User: The target is a DUF3244 domain-containing protein from Bacteroides eggerthii.

Target sequence: MADTRSSPAILITQDNNIIYIYTDSPIQNIKITVKDETGNLVYSEYITNIYNRYPIFINNAESGIYMINLTINYTFQYYGIFDINE

Starting minibinder: MKEIFISITLEKLEHEKEDGVEVEGNSYAIRVKIDNIQMSIIIPKEPEAEEKARRVVNMIKDVAKELLSEEEFEKFSEKLDERLEKALEEN

Computed backbone of the complex, before any changes:
């Protein structure tokens, strides 16, 4: 019998240089990357055991468009696009 | 009065070629902006995307409740629900 429990629901918020990752269920493993519009990596982190909300601080980011990519439990890919103003 | 933007759209996964992959279900791109605070997610194409979209909207309401007055929140919530239901009706 297949296990059909769904993956977590994810919401990404951005307030200036602070990005929050929200989830409605526990996440065992999450890989986070943030890239600028030319594809340069400006943030990378690997986290275990996120329960509810996790803050990311993007220091010294220039104004512009950024893409955040999340790999949850090595399998599920989510992403968001944000416009950071300094 | 805060500046509010709400967008919920369906995104279909385009085929690579025939025999490529046609993933059943709909993908949702949800974007909300309240003043300078942006909220977004692109929900991967999967059979449960509609359920996940509903869960995300609830999470957005939880965040928006912290940002808006009670009156602003009620209007926001009503409009957010309308946009979600419209997006769900399109497929």
């Amino acid at each position: 019998m297949a296990d059909t429990r769904s993956s977590p629901a994810i919401l990404i918020t951005q307030d200036n240089n602070i990005i929050y990752i929200y989830t409605d269920s526990p996440i065992q493993n999450i890989k986070i990357t943030v890239k600028d519009e030319t594809g340069n990596l400006v943030y990378s982190e690997y986290i275990t055991n996120i329960y509810n909300r996790y803050p990311i601080f993007i220091n010294n980011a220039e104004s512009g468009i950024y893409m955040i990519n999340l790999t949850i439990n090595y399998t599920f890919q989510y992403y968001g696009i944000f416009d950071i103003n300094e | 009065m805060k500046e509010i933007f709400i967008s919920i759209t369906l995104e279909k996964l385009e085929h690579e070629k025939e025999d490529g992959v046609e993933v059943e279900g709909n993908s949702y791109a949800i974007r909300v902006k309240i003043d300078n605070i942006q909220m977004s997610i692109i929900i991967p194409k999967e059979p449960e995307a509609e359920e996940k979209a509903r869960r995300v909207v609830n999470m957005i309401k939880d965040v928006a409740k912290e940002l808006l007055s009670e009156e602003e929140f009620e209007k926001f919530s009503e409009k957010l629900d309308e946009r979600l239901e419209k997006a769900l009706e399109e497929n």

Advisor: All structures and outcomes discussed here are computed predictions, plausible but untested by experiment.

User: What does Q38E/M39F do to the binder?

Advisor: Predicted binding is much weaker. In the binder's third strand, Q38 pairs backbones with target Q14 and hydrogen-bonds to the backbone of target D83, while M39 rests against target T13. Glutamate cannot donate hydrogen bonds as glutamine does, and phenylalanine may crowd the pairing. The starting design remains the parent sequence, on which replacements are made.

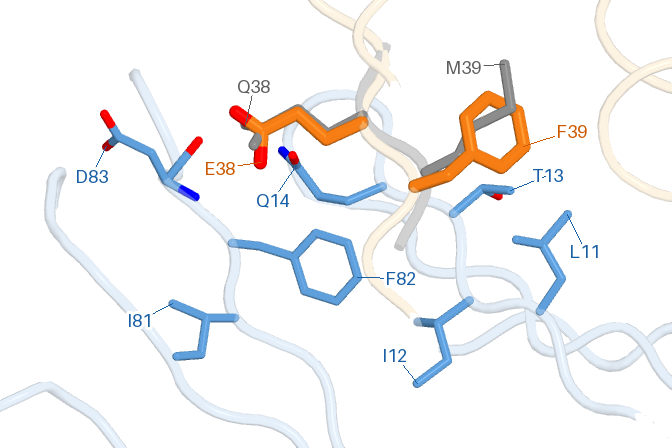
Q38E/M39F is overlaid on the parent pose, with old side chains gray, new ones orange and target residues, including T13, Q14 and D83, blue. Each close-up shows one of several predicted models, with close polar atoms joined by dashes; the text goes by what most predictions agree on, which may be fewer bonds.

User: What about V56F/M59G, in the first helix?

Advisor: It brings a large predicted loss. Binder M59 covers target A9, I10, L11, Y22 and T23, a patch that V56 only grazes. The design has no reliable placement, perhaps because glycine strips away that cover and loosens the helix, though the larger residue at 56 could also interfere.

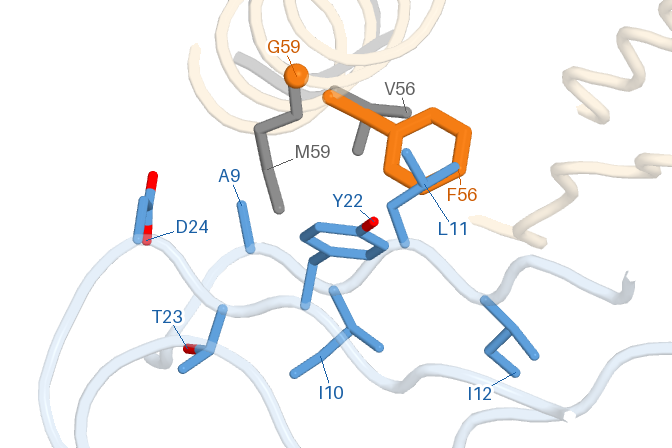
V56F/M59G is overlaid on the parent pose near target A9, L11 and Y22.

User: How does E46L/V63D fare?

Advisor: Binding is predicted to be far weaker. Binder E46, in a loop, just brushes target S7, whereas V63 in the helix lies against target Y22. Putting a charge against that aromatic ring is a plausible cost, but neither replacement is tried alone.

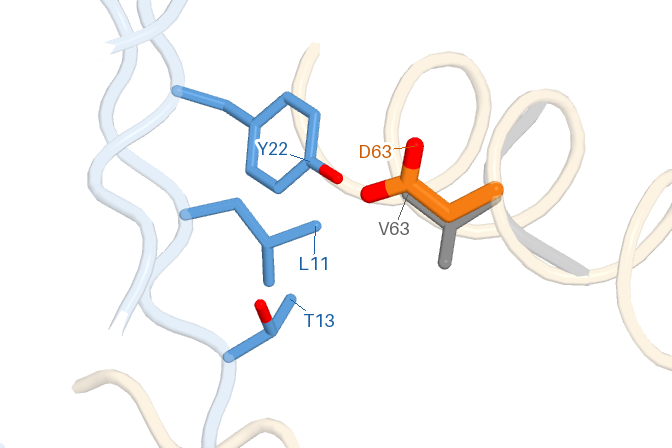
V63D is overlaid on the parent pose near target L11, T13 and Y22.

User: And M39F/S40A/K52E?

Advisor: The predicted loss is large. Binder M39 touches target T13, S40 pairs backbones with target I12, and K52 hydrogen-bonds to target S7 and Y78. Bulk at 39 or charge reversal at 52 could be responsible, and no dependable complex emerges to tell them apart.

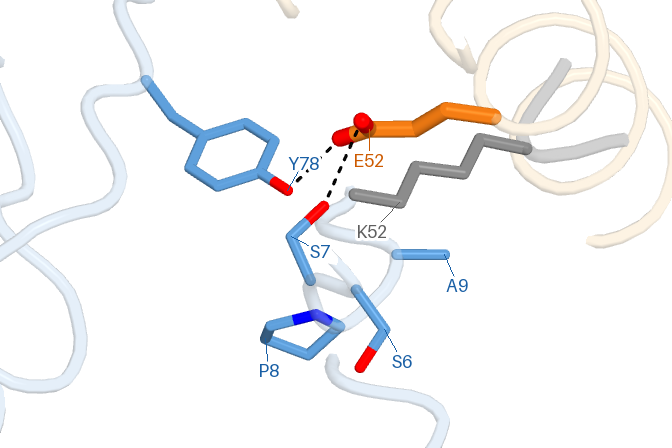
K52E is shown with target S7, P8 and Y78.

User: What happens with R55E/V56H?

Advisor: Predicted binding weakens sharply. From the helix, binder R55 forms a salt bridge with target D24 and hydrogen-bonds to target S6 and the S7 backbone. Glutamate would probably repel D24, while histidine brings a polar ring close to the target's hydrophobic A9, I10 and L11.

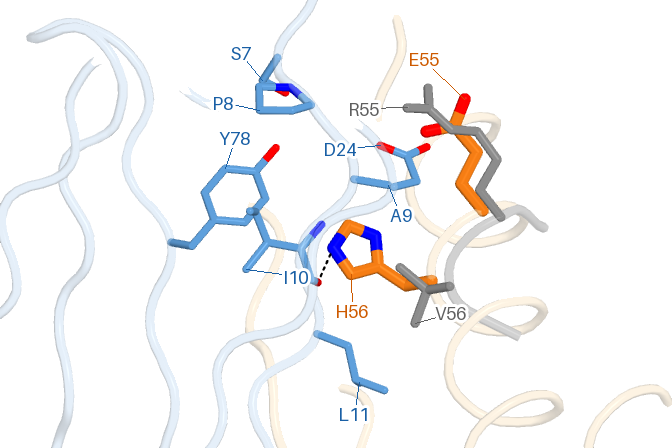
R55E/V56H is shown with target S7, L11 and D24.

User: What comes of Q38E/M39F/S40N?

Advisor: A large predicted loss. These binder residues run alongside target I12, T13 and Q14, with Q38 and S40 also touching target F82. Asparagine at 40 does not rescue Q38E/M39F, and its own effect cannot be separated.

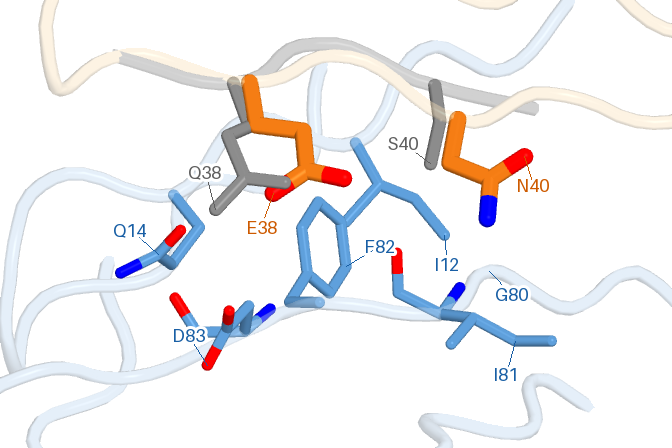
Q38E and S40N are overlaid on the parent pose near target I12, Q14 and F82.

User: How about R55T/I60D?

Advisor: This design has much weaker predicted binding. Threonine cannot reproduce the salt bridge from binder R55 to target D24, and aspartate puts a charge where binder I60 meets target L11. Either could explain why no convincing complex results.

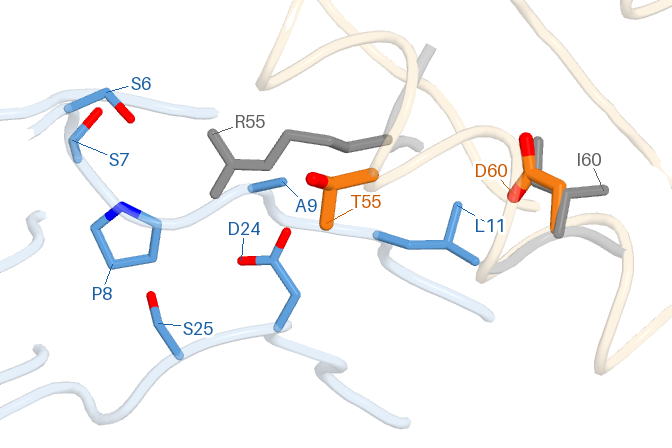
R55T/I60D is overlaid on the parent pose near target S7, L11 and D24.

User: And R55Y/V63D?

Advisor: Again the predicted loss is large. Tyrosine removes the positive charge facing target D24, while aspartate replaces the nonpolar contact with target Y22. Both designs containing V63D fare poorly, though each has a second replacement that may share the blame.

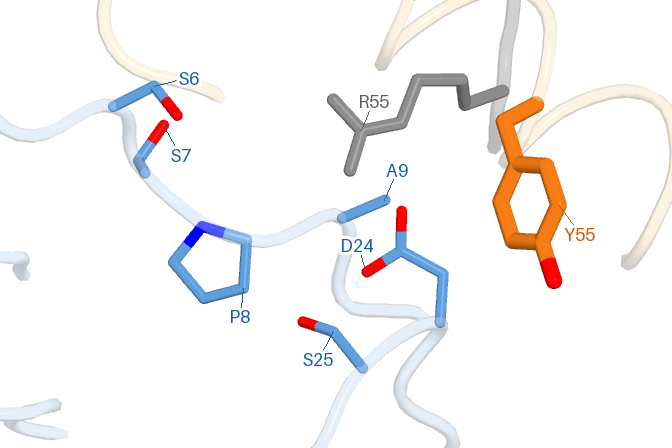
R55Y is shown with target S7, A9 and D24.

User: What does N36R/I37P do?

Advisor: It makes predicted binding far weaker. Binder N36 skims target Q14 and D15 from a loop, and I37 leans on target D15 from the third strand. Proline lacks a backbone NH and suits strands poorly, so it may distort the adjacent pairing. The arginine's part is unclear.

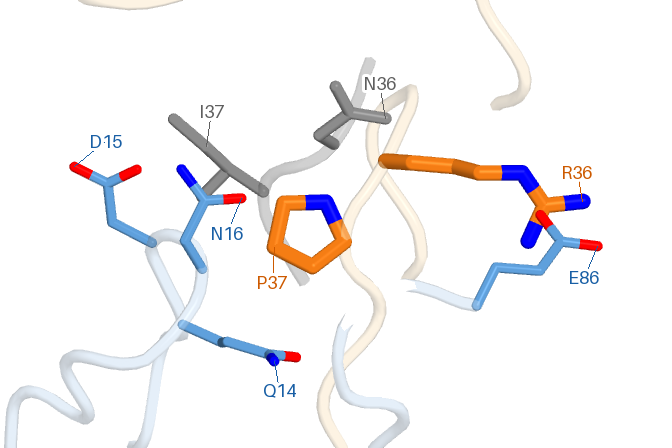
N36R/I37P is shown with target Q14, D15 and N16.

User: What about E48D/K52R?

Advisor: Predicted binding is about the same. Binder R52 keeps the lysine's hydrogen bonds to target S7 and Y78, and D48, like E48, only skirts the target's N-terminal loop. Both replacements conserve charge, which may be why little changes. Neither is carried forward.

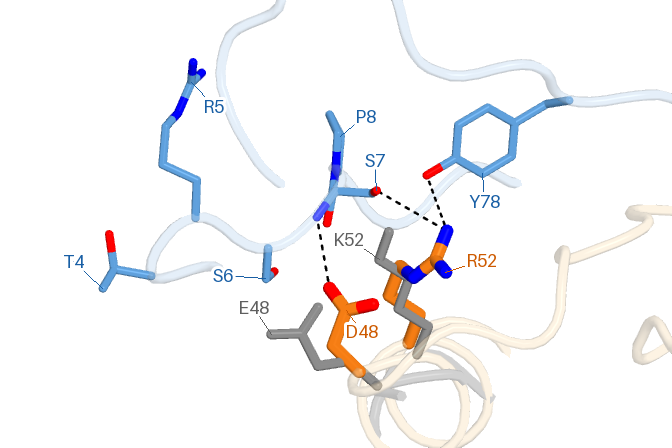
E48D/K52R is shown with target S6, S7 and Y78.

User: How does I41Y/E48A turn out?

Advisor: It gives a large predicted loss. Binder I41, in the third strand, nestles among target I10, I12 and Y78, where a bigger side chain with a hydroxyl may not fit. Binder E48 makes so little contact that it seems the less likely cause.

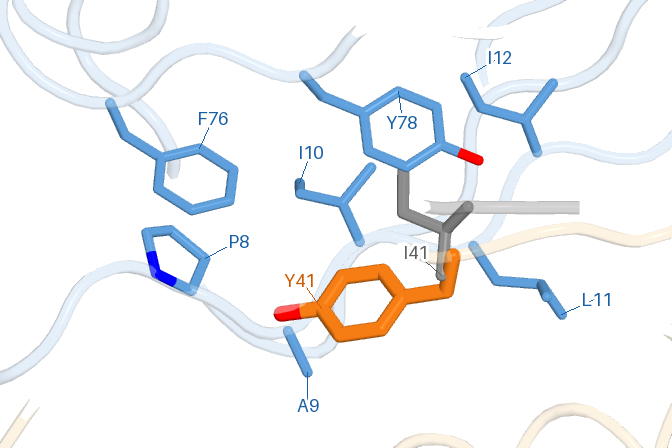
I41Y is shown with target I10, I12 and Y78.

User: And I41R/E48R?

Advisor: Predicted binding is much weaker here too. Arginine at binder position 41 would bring length and charge into the same hydrophobic site. Together, these designs suggest a need for a compact nonpolar residue, although both also alter position 48.

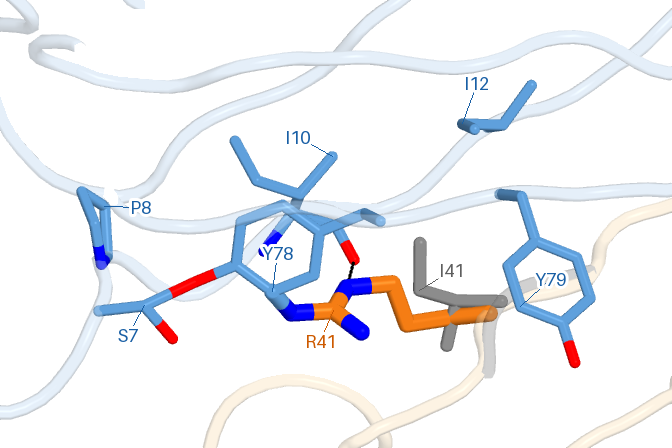
I41R is shown with target I10, I12 and Y78.

User: What happens with V23W/S40A?

Advisor: There is a predicted gain. Binder V23, in a loop, has no lasting target contact, but the broad tryptophan ring reaches target Q77 and Y79. Binder A40 keeps the backbone bond to target I12, although both it and Q38 lose contact with target F82. The new aromatic packing plausibly outweighs that, but the replacements are not separated. This design becomes the parent sequence.

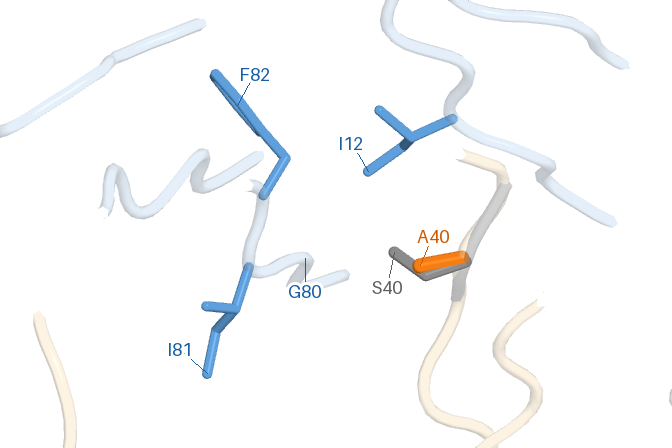
S40A is shown with target I12, I81 and F82.

User: What does M39I/V56F do to that parent sequence?

Advisor: A large predicted loss follows. Isoleucine branches near the backbone, unlike the flexible binder M39 lying on target T13. Phenylalanine at 56 adds bulk beside target A9, I10 and L11. The valine's light contact there may not mean there is room for a ring.

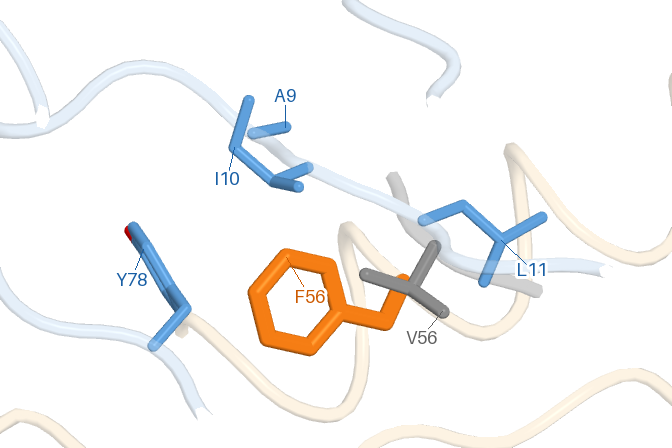
V56F is shown with target A9, I10 and L11.

User: How about L13F/H15P/E46L?

Advisor: Predicted binding is stronger. None of these binder positions steadily touches the target in the parent sequence. Now F13, in the first strand, lies against target M67 and Y79, and P15, in a loop, also meets Y79. Binder I42 gains contact with target I81, while L46 stays unengaged. Wider hydrophobic coverage probably helps, and all three replacements enter the parent sequence.

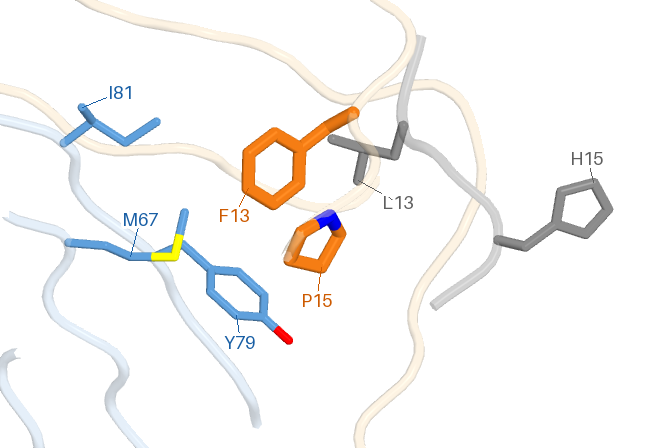
L13F and H15P are shown with target M67, Y79 and I81.

User: And E48G/K52L?

Advisor: The result is a predicted gain. Binder L52 gives up the lysine's hydrogen bonds to target S7 and Y78 and fits against target T4, S7, A9 and Y78. Binder G48 makes only glancing contact with target T4 and R5, but binder I43 and P44 now meet target Y78, and L46 reaches target T4. Nonpolar packing and a more flexible loop may let this region settle closer. Both replacements are carried forward.

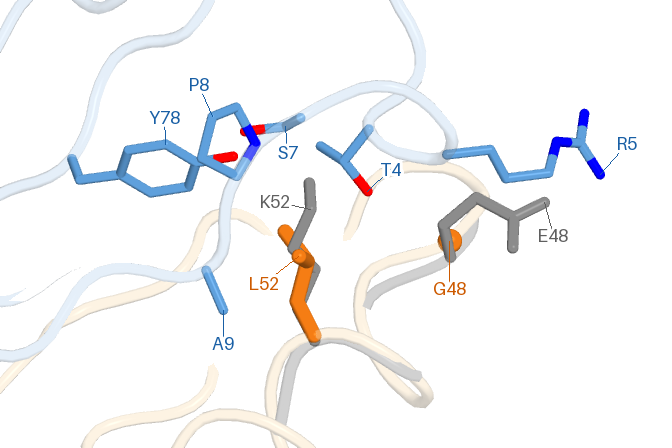
E48G/K52L is shown with target T4, S7, A9 and Y78.

User: What comes of E22W/N36Q?

Advisor: Predicted binding hardly changes. In its loop, binder W22 presses on target Q77, which E22 only grazes, but W23 loses contact with target Y79. Binder Q36 also lacks the hydrogen bond that N36 makes to target D15 in the parent sequence. These effects may cancel, and the design is not kept.

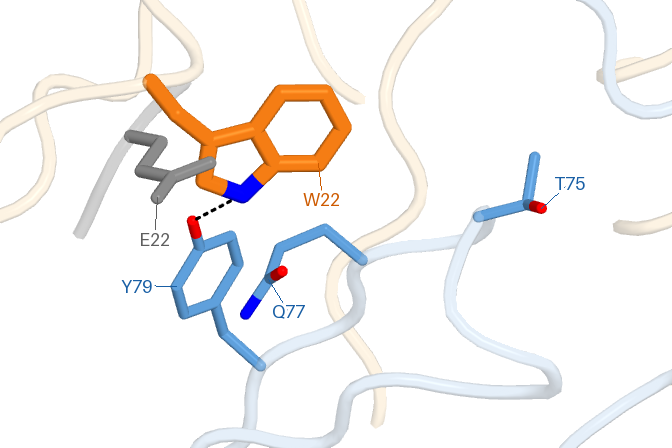
E22W is shown with target T75, Q77 and Y79.

User: What about T9S/G25Q?

Advisor: There is no clear predicted gain or loss. These positions, in the binder's first and second strands, have no persistent target contact before or after, which probably explains it. The parent sequence stays.

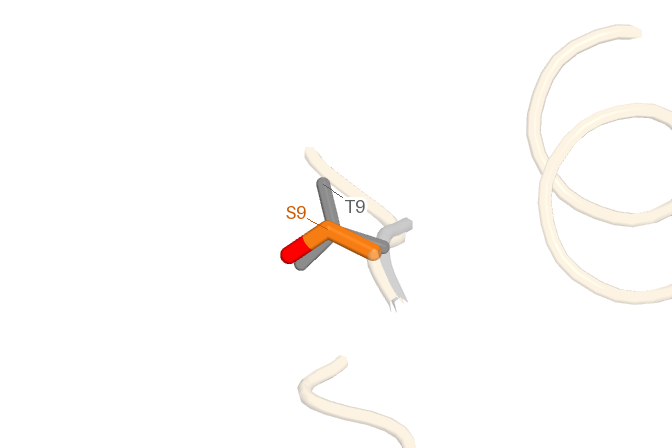
T9S is shown, with no target residue near enough to draw.

User: How does T9S/K12L/I37T fare?

Advisor: Predicted binding stays roughly level. Binder positions 9 and 12 remain off the interface. T37 touches target D15 more lightly than I37 does, while binder M39 picks up contact with target L11. Threonine is branched like isoleucine and suits strands, which may be why it is tolerated while the design with I37P is not. The parent sequence is unchanged.

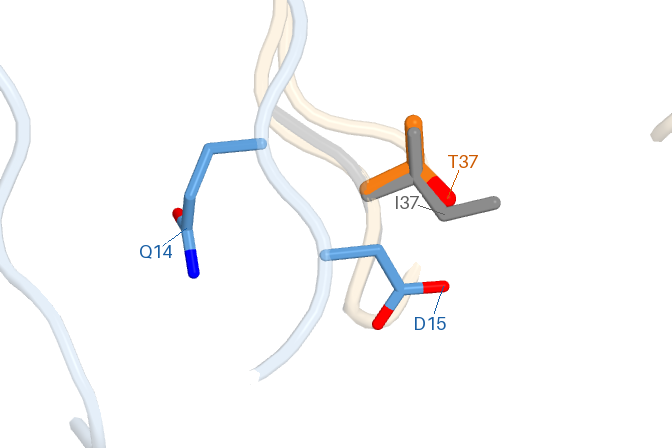
I37T is shown with target Q14 and D15.

User: Which design is best overall, and what does this target want from a binder?

Advisor: The best carries L13F/H15P/V23W/S40A/E46L/E48G/K52L. Its predicted binding is far stronger than the starting design's, and its interface is modelled with confidence.

Final sequence: MKEIFISITLEKFEPEKEDGVEWEGNSYAIRVKIDNIQMAIIIPKLPGAEELARRVVNMIKDVAKELLSEEEFEKFSEKLDERLEKALEEN

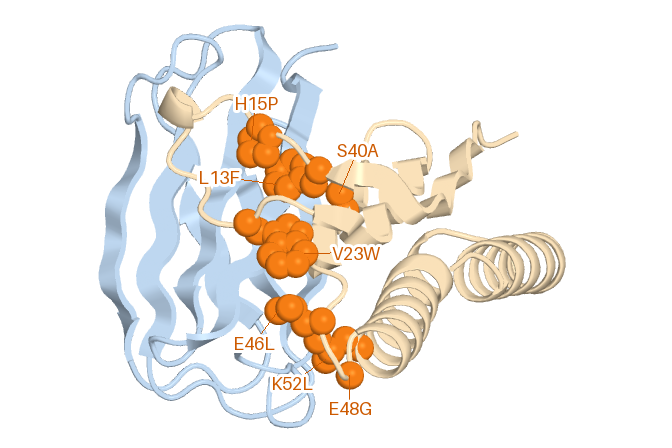
The final complex shows the target in pale blue and the binder in pale orange, with side chains that differ from the start as orange spheres.

The predictions favor a binder strand whose positions 38, 40 and 42 pair backbones with target Q14, I12 and Y79. Along it, they favor keeping a hydrogen-bonding glutamine at 38, a flexible methionine at 39, a small residue at 40 and a compact hydrophobic one at 41, facing target I10, I12 and Y78.

On the binder's helix, they favor leucine at 52 against target A9 and Y78, arginine at 55 opposite target D24, and nonpolar M59, I60 and V63 over target L11 and Y22. Predicted gains also accompany rings at binder positions 13, 15 and 23 near target Y79, and a loop containing L46 and G48 beside target T4.

They disfavor designs with charge at binder positions 41, 60 or 63, rings at 39, 41 or 56, proline at 37, glycine at 59, or loss of R55. Every design combines replacements, so these preferences for single positions remain inferences.